Client: Which surface of the target does this binder cover?

Consultant: A mostly helical face of a DUF6438 domain-containing protein from Maricaulaceae, where leucines lie among charged side chains. Every structure and outcome here is a computational prediction, not a measurement.

Client: The target sequence is: MLAALAGLIAAGLTAQAEHPAPPALIVFTETSCYGACPAYRFAIFPEDEYAMCGFAHVNSPGLTPGTLSEGAFDAAADLVLGSGLLNEPSIVPGISACSRVYTDQPSMRVEVMFEDGSAREFNWYIGCKMRSGQPHPMAVRAGEFRRAMQALIGYETRVQSEATRDAFTREDLFRVSMTEASCPIPYPVTRILEGE

The starting nanobody, also numbered sequentially along its chain, is: DVQLVESGGGLVQPGGSLRLSCAASESIFSGGTMAWYRQGPGEQRELVAVILSNGVTSYADSVKGRFTISRDNAKNMVYLLMSNLRPEDTAVYYCNRLFDDPWGQGTQVTVSS

Folding the sequences together gives this model.
Amino acid sequence: MLAALAGLIAAGLTAQAEHPAPPALIVFTETSCYGACPAYRFAIFPEDEYAMCGFAHVNSPGLTPGTLSEGAFDAAADLVLGSGLLNEPSIVPGISACSRVYTDQPSMRVEVMFEDGSAREFNWYIGCKMRSGQPHPMAVRAGEFRRAMQALIGYETRVQSEATRDAFTREDLFRVSMTEASCPIPYPVTRILEGE
Amino acid sequence: DVQLVESGGGLVQPGGSLRLSCAASESIFSGGTMAWYRQGPGEQRELVAVILSNGVTSYADSVKGRFTISRDNAKNMVYLLMSNLRPEDTAVYYCNRLFDDPWGQGTQVTVSS
Repeated sequence: MLAALAGLIAAGLTAQAEHPAPPALIVFTETSCYGACPAYRFAIFPEDEYAMCGFAHVNSPGLTPGTLSEGAFDAAADLVLGSGLLNEPSIVPGISACSRVYTDQPSMRVEVMFEDGSAREFNWYIGCKMRSGQPHPMAVRAGEFRRAMQALIGYETRVQSEATRDAFTREDLFRVSMTEASCPIPYPVTRILEGE
Repeated sequence: DVQLVESGGGLVQPGGSLRLSCAASESIFSGGTMAWYRQGPGEQRELVAVILSNGVTSYADSVKGRFTISRDNAKNMVYLLMSNLRPEDTAVYYCNRLFDDPWGQGTQVTVSS
């Protein structure tokens, strides 16, 4: 009786959680800072296609479509899911993980739409620190994720080369190449679930 | 069941080179982002190099230009070629799936000045 009940519970739990839906769209966003930080929104599609909106301080302003190396979407999916970031609270001003706020820093955001229509995101304002002045442990992981994702999207080639960064001047702080409103890449993936 | 084994460490003089190897089971290796971490005496573990499933690489600033990560998907192997070694590179080196806790025993690298 007890063994049969335990077996039924385990089988029921297993059947209800057959598998998580795979990612269908991955969007990586970085924002400007008081300096040469690039502002852009980068979407990776299942067949290794991409679309990038370059807002400021980028090699290719405006909308740039293209193709990443073979396997890039699967690599991005493995990276974002393996990071665990989508299961964590965002690290932004106004929460305990952000008890000290350094101004004029960029944000990183990753958004995933899954094949079942669900969506998740993680947002990190890089100026967030703990009271000690040290980054939260999940911010350390977010930094590792950010560096790997930048490598995956070809940051030097597709986002900001050293030459582009070295050409930055104070006048560039006020230069915007494209507005976020004109970017066709979906804004928060949760809006897609709402029919838009 | 053996999951992951690091090898190739040893004692080397400053400026020397070593090649670390990592043999992983197909279940760990296939489709996974692989990394080398290191932990020096009394230090916290540090991410050194990453190789994504499609071969894209990333490096810590402290090793960029000196270390090269590579993978052989046919053999389920990951390598770390270390050149121009410095005393501060002395550590136990771990090969692992990125973000996972270390599975192997690691391999000791000692750069003796």

How do they meet?

Consultant: The binder's T33 hydrogen-bonds to target D78, and its R97 forms a salt bridge there. Binder L52 rests on target A75 and L152, while binder F99 lies against target L79, G82, S83, R141, E144 and F145.

Client: What does the binder mutation T33E do in CDR1?

Consultant: It ranks far lower than the start, which remains our reference. Threonine hydrogen-bonds to target D78, whereas glutamate yields no reliable pose. Two negative charges side by side probably repel.

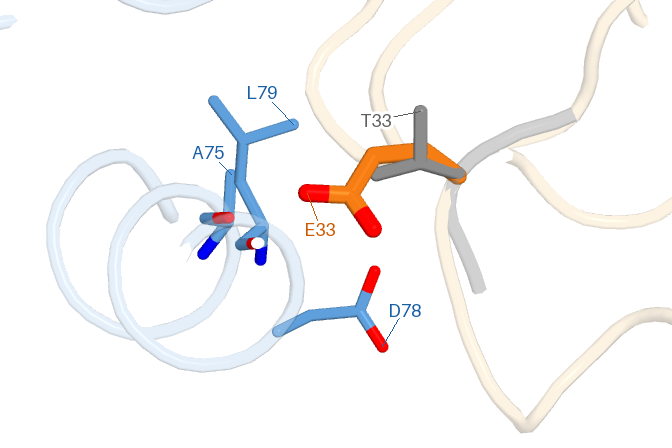
T33E laid onto the earlier pose near target A75, D78 and L79, with the old side chain gray, the new orange and the target's residues blue. Only one of the repeated predictions is pictured each time, with dashes for its possible hydrogen bonds; the text follows the consensus of the predictions, so the two can differ.

Client: What about D100N in CDR3?

Consultant: This candidate ranks higher and becomes the reference. Neither residue touches the target steadily. Elsewhere, binder N54 trades its hydrogen bond to target S69 for one to the E70 backbone, while binder T33 loses a hydrogen bond to D78 and binder L47 leaves E144. Removing a negative charge may suit this partly acidic face, but the contacts don't explain the gain.

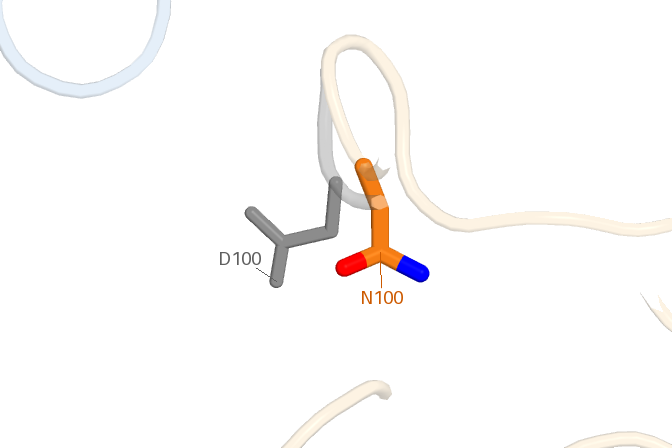
D100N, with no target residue near enough to draw.

Client: And L52Y in CDR2?

Consultant: It ranks lower and is dropped. Leucine covers target A75, L79 and L152. Tyrosine keeps the two leucines, exchanges A75 for A148 and hydrogen-bonds to that residue's backbone, but binder V56 loses target A151. The larger ring may fit awkwardly with these neighbours.

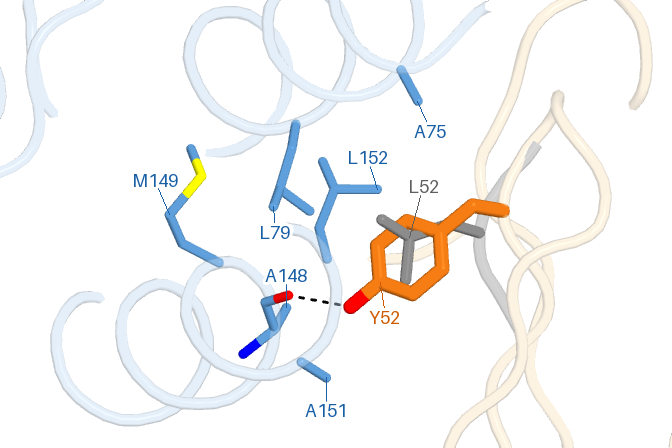
L52Y among target A75, L79, A148, M149, A151 and L152.

Client: How does F99L fare in CDR3?

Consultant: Far lower than the reference. Leucine retains target S83 and R141 and reaches E144, but lets go of L79, G82 and F145. New hydrogen bonds, from its backbone to target R141 and from binder Y37 to E144, apparently cannot replace the broad ring's packing.

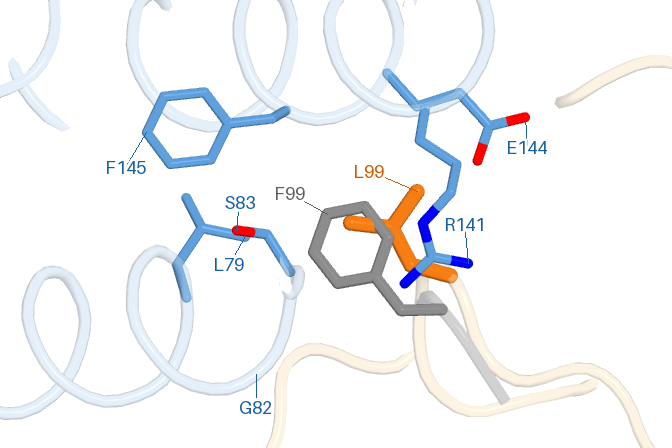
F99L with target L79, G82, S83, R141, E144 and F145.

Client: Suppose we combine T33I+L52Y?

Consultant: The pair ranks higher, giving a new reference that also carries D100N. Isoleucine lies against target D78 and L79, where threonine now meets only L79. Tyrosine covers target A75 and L152, giving up leucine's L79 contact. In the framework, binder Y37 gains packing and a hydrogen bond with target E144, and binder L47 meets R147, although binder N54 and V56 lose some contacts. Since L52Y alone ranks lower, isoleucine makes the difference in this pairing, perhaps by adding hydrophobic cover over L79.

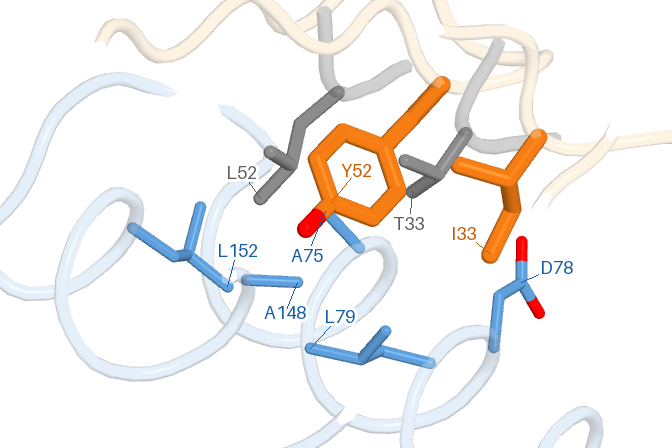
T33I+L52Y beside target A75, D78, L79, A148 and L152.

Client: What happens with Y52F+Y59F, both in CDR2?

Consultant: The ranking falls far lower, so the reference stays. Each mutation removes a hydroxyl, yet residue 52 still sits on target A75 and L152, and residue 59 still just grazes A151. These contacts leave the drop unexplained.

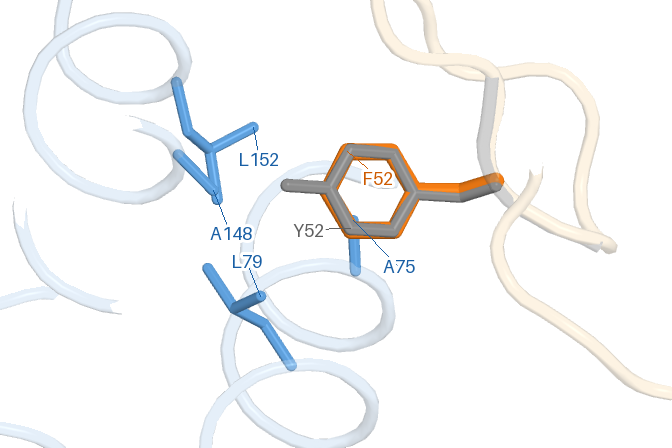
Y52F, from this pair, near target A75, L79, A148 and L152.

Client: And F99L on the present reference?

Consultant: Again it ranks far lower. Phenylalanine fills the site between target L79 and F145, with a backbone hydrogen bond to E144. With leucine, the binder adopts another pose, placing residue 99 against target A39 and F55. The ring seems to anchor the original arrangement.

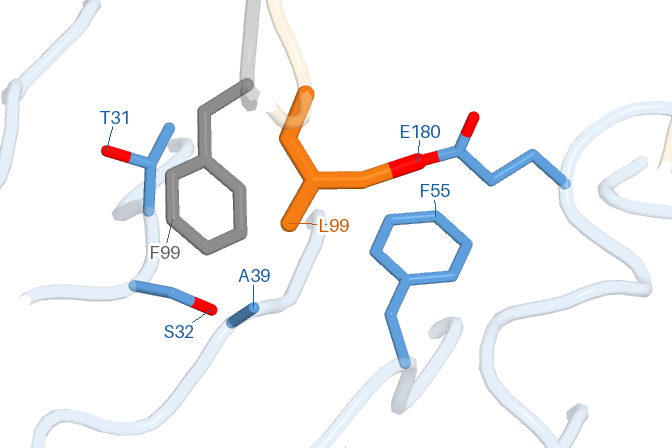
F99L near target T31, S32, A39, F55 and E180, with the old binder laid onto the new pose.

Client: What about V56K+L98Y, in CDR2 and CDR3?

Consultant: This candidate lands far lower. In the reference, binder V56 touches target G71 and A75, and binder L98 touches E144. The pose now changes, leaving lysine near the similarly charged target R170 and tyrosine on S32 and L173, hydrogen-bonded to the latter's backbone. Either longer side chain might disturb the original fit.

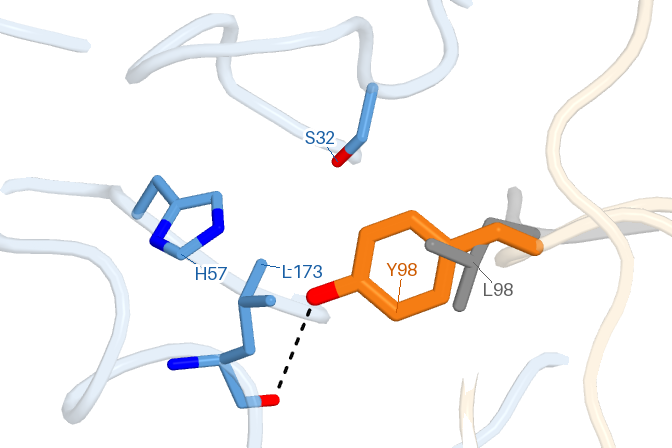
L98Y near target S32, H57 and L173, with the old binder laid onto the new pose.

Client: How does Y59G+L98M compare?

Consultant: It ranks about level, and the reference is unchanged. Methionine keeps leucine's contact with target E144 and adds L79 and A148, while binder Y52 also reaches L79. Glycine, like tyrosine, only brushes target A151. A flexible hydrophobic chain seems tolerated at 98, though the mutations could offset each other.

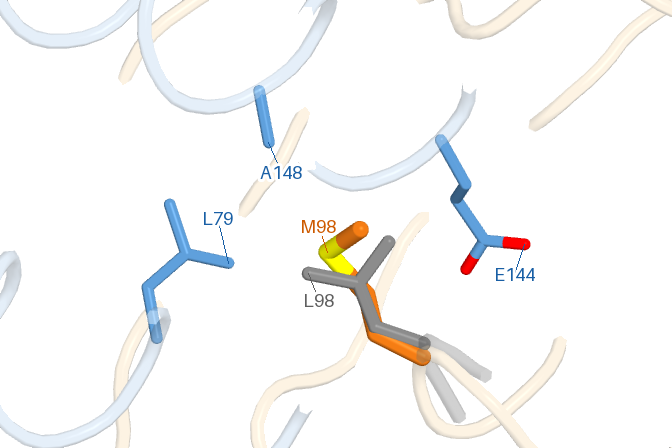
L98M beside target L79, E144 and A148.

Client: What does F99S do?

Consultant: It ranks far lower, with no dependable pose. Small, polar serine presumably cannot fill the space that phenylalanine occupies among target L79, R141 and F145.

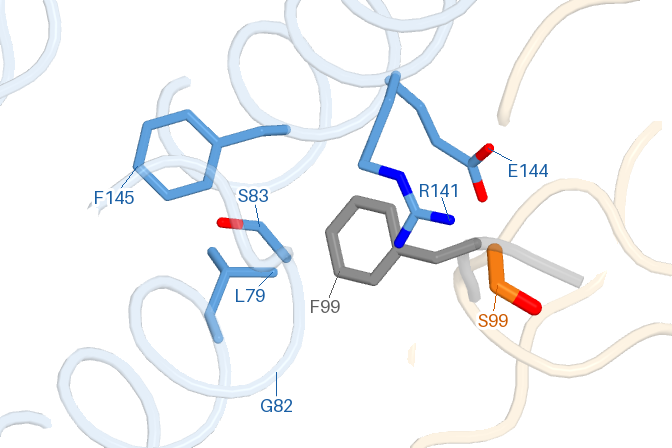
F99S laid onto the earlier pose beside target L79, G82, S83, R141, E144 and F145.

Client: And Y52F by itself?

Consultant: Far lower as well, so this mutation could account for the drop with Y52F+Y59F. Phenylalanine keeps target A75 and L152 and adds L79 and A148, while binder D61 loses its hydrogen bond to the target's E156 backbone. The hydroxyl appears to matter, but it has no steady hydrogen bond to the target in the reference, so the reason is unclear.

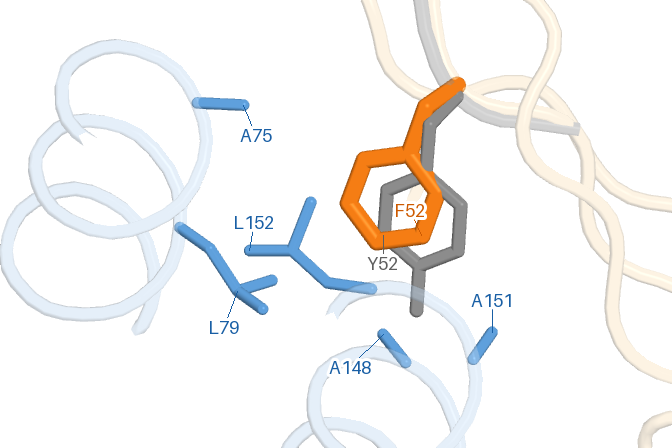
Y52F near target A75, L79, A148, A151 and L152, with the old binder laid onto the new pose.

Client: What comes of L98Y+F99M?

Consultant: The pair ranks far lower. Both residues leave the area around target E144 as the pose changes: tyrosine meets target S32 and L173, and methionine meets T31, A39, F55 and E180. Losing the ring at 99 is a plausible cause, but is not isolated here.

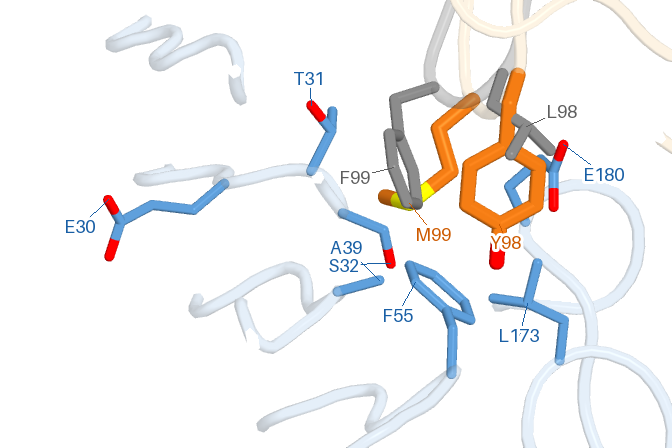
L98Y+F99M near target E30, T31, S32, A39, F55, L173 and E180, with the old binder laid onto the new pose.

Client: And V56A+L98Y?

Consultant: This too falls far lower. Alanine loses valine's hold on target G71 and A75. Tyrosine leaves E144 for target S32 and a hydrogen bond to the L173 backbone. All these L98Y candidates change pose, suggesting that the ring fits poorly at the original site, though it never appears alone.

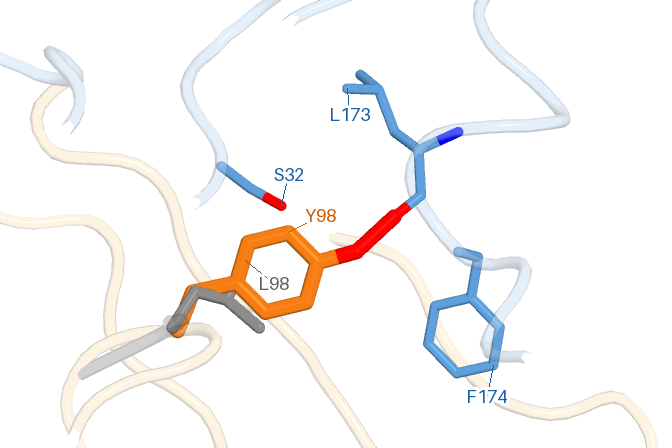
L98Y near target S32, L173 and F174, with the old binder laid onto the new pose.

Client: Where does L98G+F99L rank?

Consultant: Far lower, and no convincing pose emerges. Glycine removes the side chain lying on target E144 and may loosen CDR3, but F99L is already damaging alone, so glycine's share is unknown.

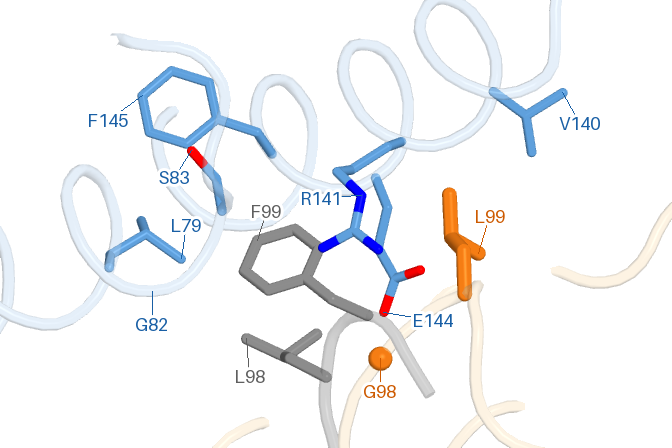
L98G+F99L laid onto the earlier pose near target L79, G82, S83, V140, R141, E144 and F145.

Client: What about S53A in CDR2?

Consultant: The ranking is essentially unchanged, and the reference stays. Serine only skims target D78 and alanine makes no lasting contact, so this hydroxyl probably contributes little.

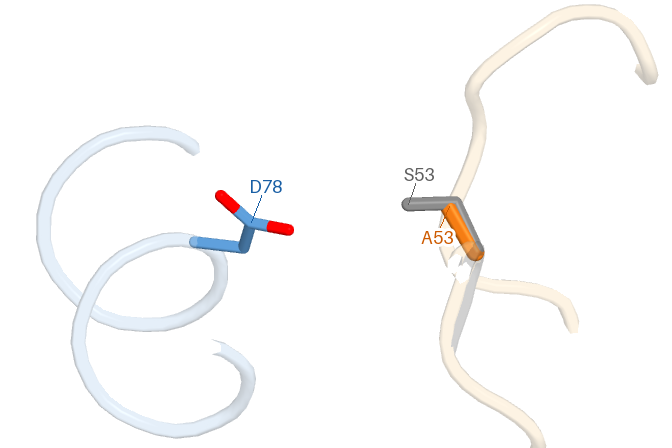
S53A near target D78.

Client: Which design is best overall?

Consultant: T33I+L52Y+D100N, which ranks far higher than the start and has a confidently predicted interface. Its sequence is: DVQLVESGGGLVQPGGSLRLSCAASESIFSGGIMAWYRQGPGEQRELVAVIYSNGVTSYADSVKGRFTISRDNAKNMVYLLMSNLRPEDTAVYYCNRLFNDPWGQGTQVTVSS

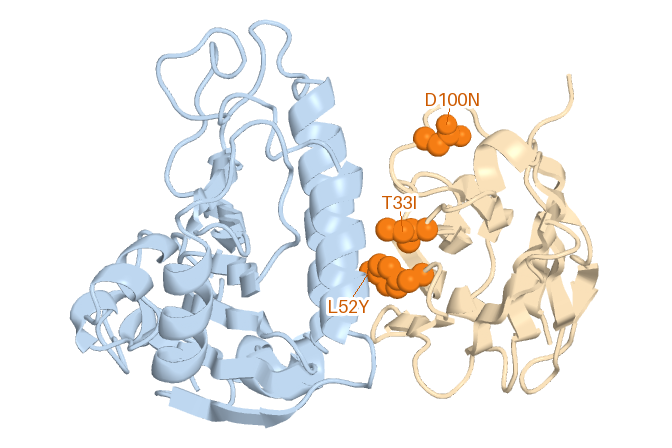
The whole final complex, with the target pale blue, the binder pale orange and side chains that differ from the start as orange spheres.

Client: So what does this target want from a binder?

Consultant: The predictions favor phenylalanine at binder position 99, against target L79, R141 and F145. They favor hydrophobic isoleucine at 33, over target D78 and L79, paired with tyrosine at 52 on A75 and L152. Leucine, or possibly methionine, suits 98 beside target E144, which binder Y37 also hydrogen-bonds. Neutral asparagine is preferred to aspartate at 100, while 53 and probably 59 are permissive.

They disfavor glutamate at 33, phenylalanine at 52 and every replacement tried at 99. Tyrosine at 98 and changes to V56 are suspect, though seen only in combinations. Extra contacts alone do not ensure stronger predicted binding.